# Reading a nanobody interface on holo-[acyl-carrier-protein] synthase

The starting design is a 116-residue nanobody that lays all three of its CDR loops against a surface of helices and loops on holo-[acyl-carrier-protein] synthase from a Syntrophobacteraceae bacterium.

Starting design: QVQLVESGGGLVQPGGRLRLSCAASGFTSYPVLMQWYRQSPGTERELVAAIIPFKDLTDYGDSVKGRFTISRDNAKTTVYLEMNSLKPEDTATYYCSAYASGKEYWGRGTQVTVSS

Target: MIRIFQGIDLVNVDKLQRVIARHSAFVEDIYTPRERKYCMAHSSPHRHLAGRFAVKEACLKALGQGISSSGIGRVLTDIEVLSKPHGPPELILHGWAAALGKRKHIVQRTVSISHSGDYAVAMVVLVGMDPFHVSSEGF

Predicted structure:
Amino acid sequence: MIRIFQGIDLVNVDKLQRVIARHSAFVEDIYTPRERKYCMAHSSPHRHLAGRFAVKEACLKALGQGISSSGIGRVLTDIEVLSKPHGPPELILHGWAAALGKRKHIVQRTVSISHSGDYAVAMVVLVGMDPFHVSSEGF
Amino acid sequence: QVQLVESGGGLVQPGGRLRLSCAASGFTSYPVLMQWYRQSPGTERELVAAIIPFKDLTDYGDSVKGRFTISRDNAKTTVYLEMNSLKPEDTATYYCSAYASGKEYWGRGTQVTVSS
């Protein structure tokens, strides 16, 4: 059985910038080193950070319930967004998010990010499929 | 030092309601995640509710969805768990947790007992 999981999220760029300015560890708690390196290479790094934060929150909504009790501290860093020179961004799941994705039989992940005015918006769509024969679908 | 202190537990009859509080102090960084867990004797801890403070994005365990609500105060120093339509199976020690600066912090818990 094919199951569709989706989430959408909006992030105010100026609000994110203010939180980061007052709480320097926030960026390290949220973003992987690759995400930070990519975003900081741009003239407006907080717009790109806000887009990735919106993806991470949208992905949590798409997973429905997935903020792990493990508290291993990688709630949002385990949801990683990689940009390519061309083409759409890629959503990579690690750790707890990868384990949950496997449990939900996620076989495809898509993400879209847009910016308008003071906001970043992201949409995440996850497709789950039952791995048992072609007539079976995931739960 | 960082502290999470739960309060508001107690004895309540089935169908009743309680509001738990988790007072957070000593944080030098912005908490990324705050959660309520519960544990009954002989069982593993169960996620009850979670909130990502940045936009107050919330999530709930299946057994409490629609009955419990997690929220934060305006000062952003206290997290609440509003518990409605309580059932005997909600009896447990309830723990508050937070994640910040690469570390996980836990409170000592507050007891909730739902019984006639």

Residues are numbered sequentially along each chain, without an antibody scheme. In the binder's CDR1, Tyr30 rests against target Val19, His23 and Phe26. CDR2 places Phe54 among target Val11, Lys15, Leu16, Val19 and Phe53, while the CDR3 backbone hydrogen-bonds to target Asp29.

All structures and outcomes here are computed, and none is confirmed by experiment. Each variant is built on and compared with the best design so far, called the template.

## The CDR1 side and the periphery

What happens with Tyr30→Phe/Asp59→Leu/Glu104→Ala? The variant ranks lower and cannot be placed reliably. Binder position 30 loses its hydroxyl, and leucine cannot reproduce the hydrogen bond from binder Asp59 to the backbone of target Gly66. Binder Glu104 has no steady partner to lose. Any of the three edits could be responsible.

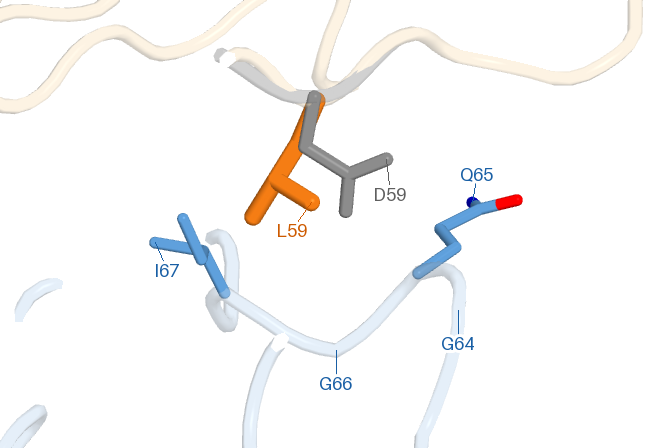
Asp59→Leu, laid onto the earlier design's pose, with the old side chain gray, the new one orange, and target Gly64, Gln65, Gly66 and Ile67 blue. Throughout, dashed lines are the polar contacts of just the one model drawn; the text goes by what most predictions agree on, which may be fewer bonds.

How does Tyr30→Leu fare alone? The calculation disfavors it and finds no dependable pose. Leucine is hydrophobic but has no ring, which suggests that target Val19, His23 and Phe26 suit a broad aromatic face.

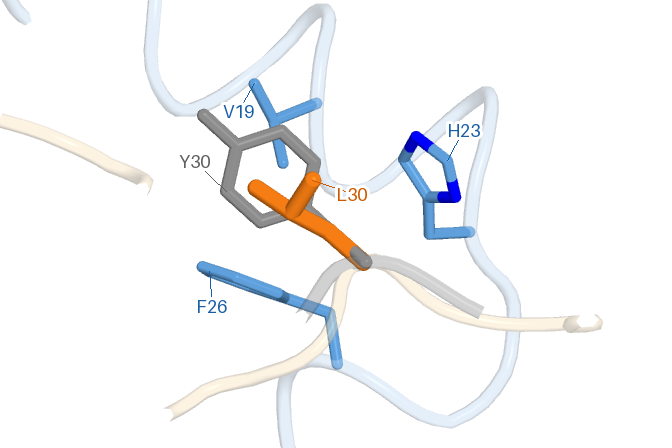
Tyr30→Leu beside target Val19, His23 and Phe26.

## CDR2 and its surroundings

What does Lys55→Ser do? It ranks higher and becomes the template. Lysine's salt bridge with target Asp9 and its contacts with Leu10 give way to a serine hydrogen bond with target Glu57, and binder Phe54 now also reaches target Phe26. A short side chain may let the loop settle well enough to outweigh the lost charge pair.

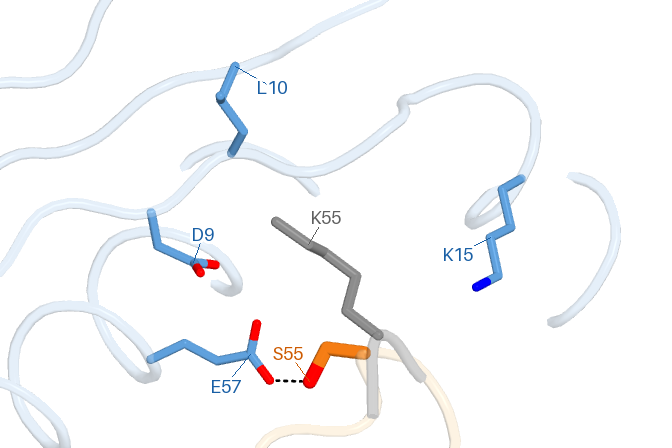
Lys55→Ser with target Asp9, Leu10, Lys15 and Glu57.

Where does Ser29→Asp/Ile52→Leu/Leu57→Met land? It ranks far lower, with no trustworthy pose. In the template, Ser29 only grazes the target, Ile52 leans on target Ile67, and Leu57 lies along target Glu57, Leu60 and Lys61. Reshaping two packed side chains could spoil the fit, though this variant cannot separate the edits.

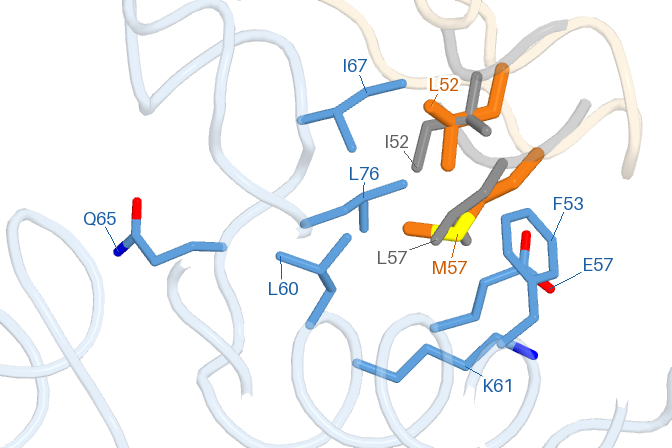
Leu57→Met and Ile52→Leu near target Glu57, Leu60, Lys61 and Ile67.

And Phe54→Asp/Ser97→Met/Ala100→Asn? This set is strongly disfavored, and its placement is uncertain. Binder Ser97 and Ala100 make only glancing contacts, whereas Phe54 fills a largely hydrophobic patch. A small, charged aspartate is costly to bury there, making it the likeliest cause, although an unproven one.

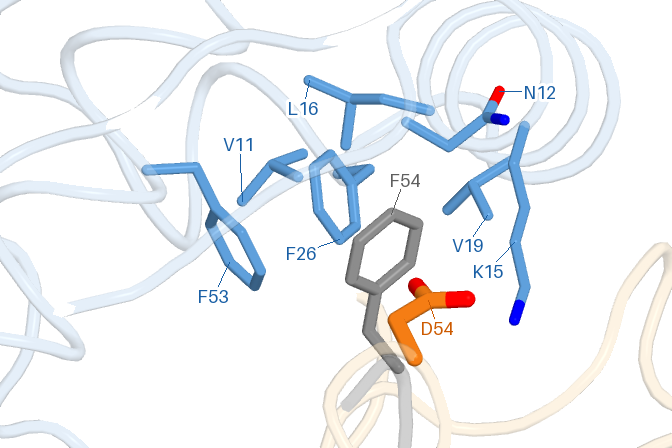
Phe54→Asp among target Val11, Lys15, Leu16, Val19, Phe26 and Phe53.

What follows from Asp56→Gly? The calculation favors it, and the template now carries Ser55 and Gly56. Neither residue at 56 contacts the target steadily, and binder Tyr30 loses a backbone hydrogen bond to target His23, so the contacts do not explain the gain. Glycine may ease the CDR2 turn, or removing the charge may help.

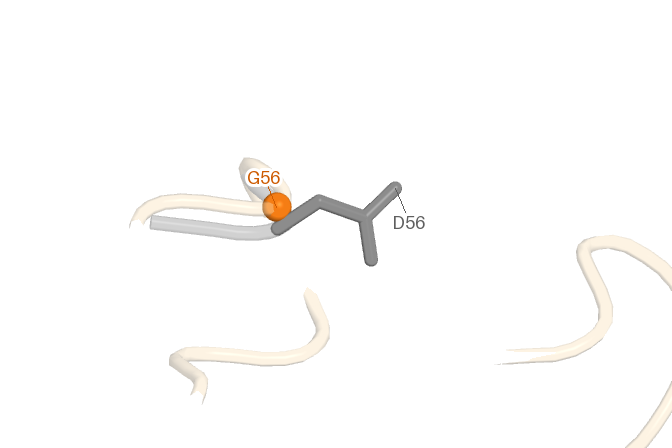
Asp56→Gly, with no target residue close enough to be drawn.

## Where CDR3 and CDR1 meet the target

How does Ala100→Asn behave by itself? It ranks lower. Both residues merely brush target Asp29, and binder Tyr30 regains its backbone bond to target His23, so the contacts offer no clear reason. Perhaps the larger polar group unsettles the neighboring CDR3 backbone.

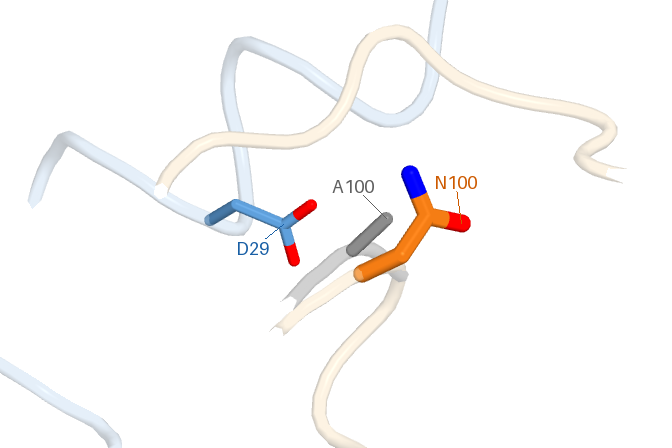
Ala100→Asn next to target Asp29.

What about Val32→Leu/Leu33→Trp/Tyr99→Asn? The variant ranks far below the template. Trp33 trades target Ile72 for Leu60, Ile67 and Arg74, hydrogen-bonding to the arginine's backbone. However, Leu32 keeps target Ile30 while losing Phe26 and Asp29, and Asn99 scarcely reaches target Gly73, where tyrosine rests. Binder Ser101 gains a bond to target Asp29 as Gly102 loses one. The added bulk may create contacts at the expense of the surrounding fit.

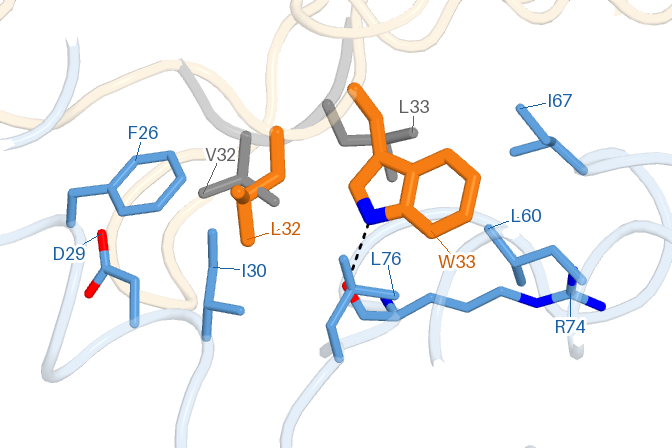
Leu33→Trp and Val32→Leu with target Phe26, Asp29, Ile30, Leu60, Ile67 and Arg74.

## Around the target's Ile67 loop

What is the effect of Ile52→Trp? It is heavily disfavored by the calculation. Isoleucine meets target Ile67, whereas tryptophan meets target Arg74 in a shifted pose. Binder Phe54 loses its backbone bond to target Lys15, and binder Leu57 leaves target Lys61. The large ring apparently cannot fit without displacing CDR2.

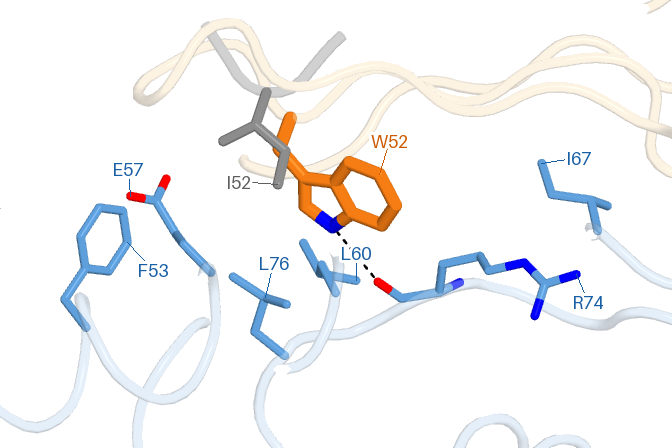
Ile52→Trp near target Leu60, Ile67, Arg74 and Leu76.

How does Val32→Leu/Pro53→Trp/Ser55→Lys compare? It ranks much lower, and no reliable arrangement emerges. It enlarges the side chain facing target Phe26, Asp29 and Ile30, and restores the less favored lysine. Binder Pro53 has no steady target contact but may shape the loop, so all three edits are plausible contributors.

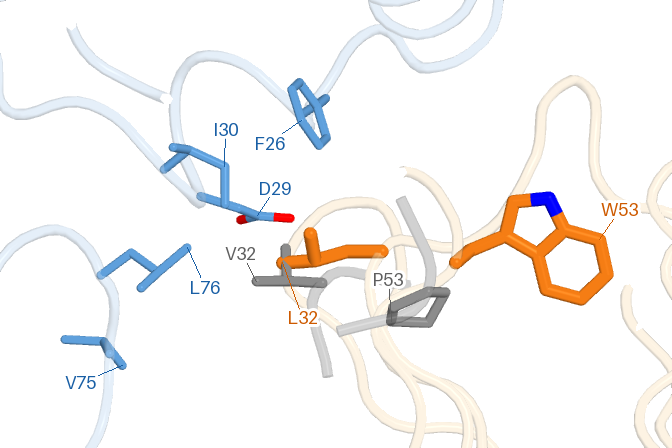
Val32→Leu and Pro53→Trp with target Phe26, Asp29, Ile30, Val75 and Leu76.

And Ile52→Leu on its own? It ranks far lower. Leucine still touches target Ile67, yet the pose moves. Since both an isomer and a much larger residue shift the binder, this position seems to need isoleucine's particular branched shape. This edit could also account for the drop in the earlier triple variant containing it.

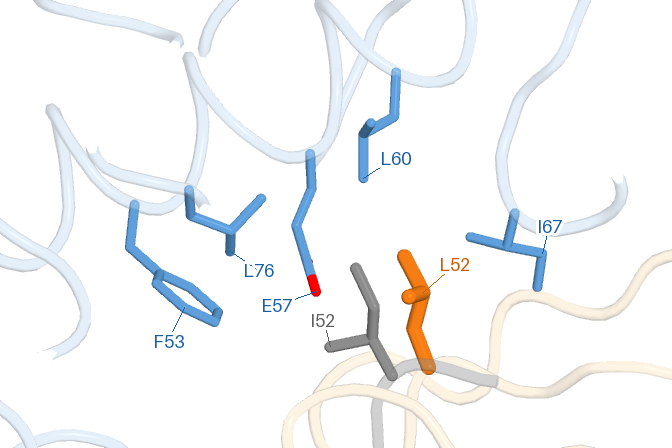
Ile52→Leu beside target Phe53, Glu57, Leu60, Ile67 and Leu76.

What comes of Ser29→Asp/Pro31→Ile/Asp59→Val? The combination ranks higher, and all three edits enter the template. Binder Asp29 remains peripheral, and Ile31 has no steady contact. Val59 gives up aspartate's hydrogen bonds to target Gly66, Ile67 and Ser68 but keeps a nonpolar contact with Ile67. Binder Ile52 moves from target Ile67 to Leu76, while framework Tyr37 reaches target Gly71 and framework Asp62 bonds to the backbone of target Gly66. The target loop may sit better this way, but no single edit can take the credit.

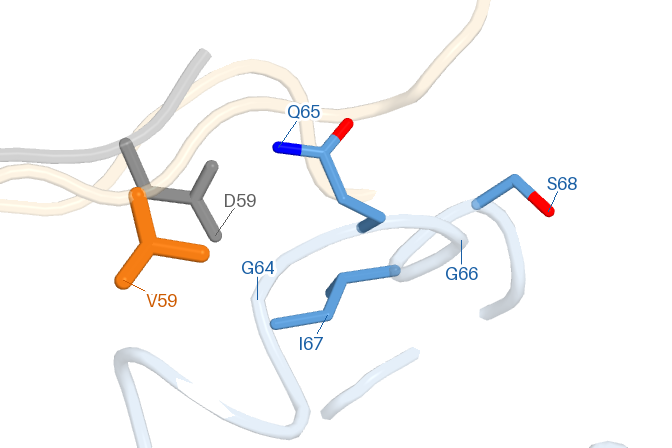
Asp59→Val against the target stretch from Gly64 to Ser68.

Where does Tyr30→Arg/Val32→Ile/Val59→Ala stand? The calculation strongly disfavors it. Each new residue keeps its predecessor's partners, and Arg30 adds a backbone bond to target His23, while binder Asp62 loses its bond to target Gly66. These changes hardly explain so large a drop. A charge beside target Val19 and Phe26, or thinner coverage of Ile67, may contribute.

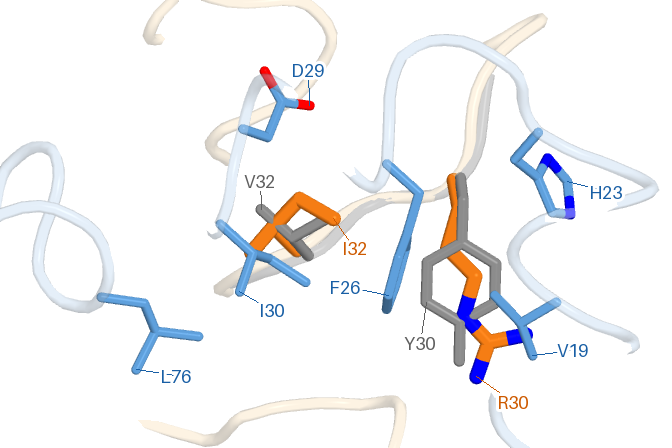
Tyr30→Arg and Val32→Ile with target Val19, His23, Phe26, Asp29 and Ile30.

## The tips of CDR2 and CDR3

What does Ser55→Tyr bring? It ranks lower. Tyrosine lies against target Val11 and Lys15 and bonds to the backbone of target Asn12, but the bond to target Glu57 disappears. Binder Phe54 also loses target Val11, suggesting that the adjacent rings compete for one surface.

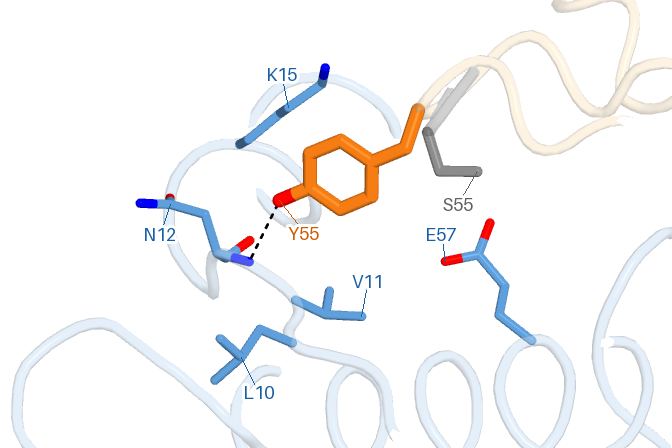
Ser55→Tyr near target Val11, Asn12, Lys15 and Glu57.

How about Asp29→Asn/Phe54→Ile/Val59→Met? This variant is disfavored. Binder Asn29 stays marginal, and Met59 extends to target Leu60. Ile54 retains the backbone bond to target Lys15 and picks up target Phe26, but no longer nestles against Val11 or Lys15. Binder Asp62 and Tyr99 also lose packing with target Gly66 and Arg74, respectively. The missing ring may matter, although its effect is not isolated.

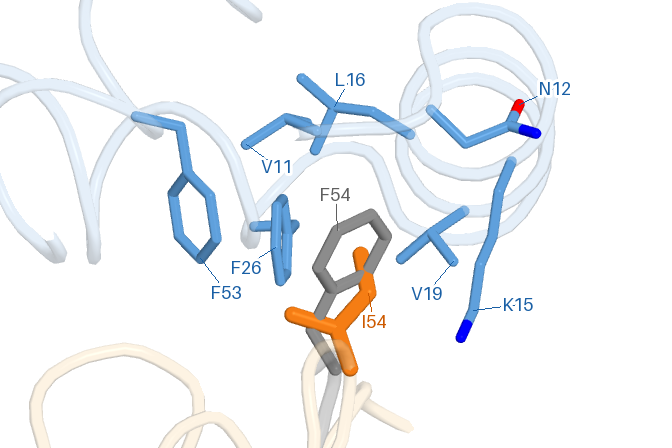
Phe54→Ile among target Val11, Lys15, Leu16, Val19, Phe26 and Phe53.

What happens with Ser55→His? It ranks below the template. Histidine keeps the hydrogen bond to target Glu57, adds one to the backbone of target Leu10 and touches target Val11, so lost contacts are no explanation. With lysine, tyrosine and histidine all trailing serine, small size is the simplest reading.

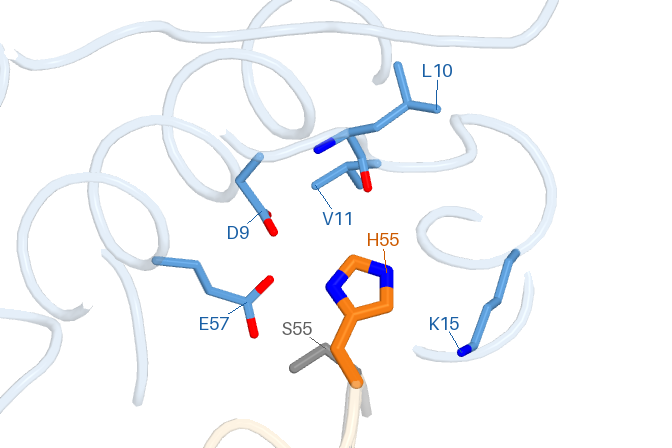
Ser55→His with target Asp9, Leu10, Val11 and Glu57.

And Ser101→Ala? It ranks about the same, and the template keeps serine. The hydrogen bond to target Asp29 comes from the binder's backbone and survives, which probably makes the hydroxyl dispensable. Elsewhere, binder Tyr30 gains a backbone bond to target His23, and binder Tyr37 leaves target Gly71.

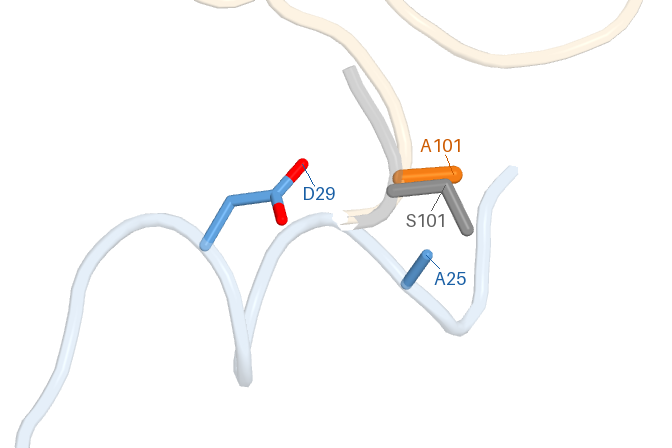
Ser101→Ala beside target Ala25 and Asp29.

## The whole interface

The best design carries Ser29→Asp/Pro31→Ile/Lys55→Ser/Asp56→Gly/Asp59→Val. It ranks far higher than the start, and its interface is predicted with confidence.

Final design: QVQLVESGGGLVQPGGRLRLSCAASGFTDYIVLMQWYRQSPGTERELVAAIIPFSGLTVYGDSVKGRFTISRDNAKTTVYLEMNSLKPEDTATYYCSAYASGKEYWGRGTQVTVSS

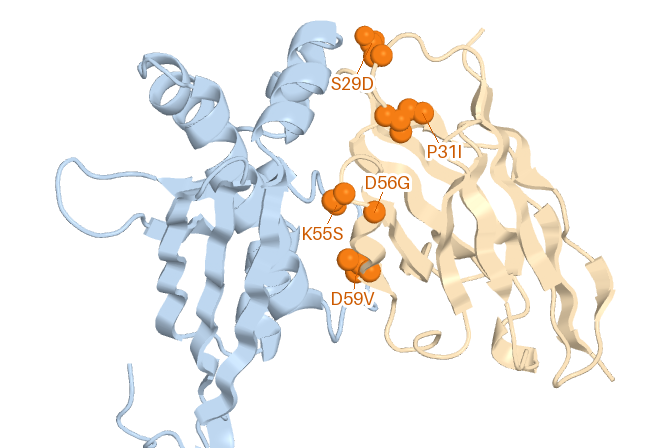
The final complex, with the target pale blue, the binder pale orange and the side chains that differ from the start as orange spheres.

What, then, does this target want? The predictions favor aromatic side chains at binder positions 30 and 54, facing the hydrophobic surface around target Val19, although only position 30 is tested alone. They favor isoleucine at 52, a small serine at 55 within reach of target Glu57, glycine at 56 and alanine over asparagine at 100.

With less certainty, because the edits come in groups, they favor binder Val32 against target Phe26 and Ile30, Leu57 along target Leu60 and Lys61, Val59 on target Ile67, and Tyr99 against target Asp29 and Arg74. Binder positions 101 and 102 hold target Asp29 through their backbone, and either serine or alanine serves at 101.

The predictions argue against leucine or tryptophan at binder position 52, larger side chains at 55 and, more tentatively, charges at 30 or 54. They also warn against adding bulk just to gain contacts, since a residue that touches more of this target can still rank lower.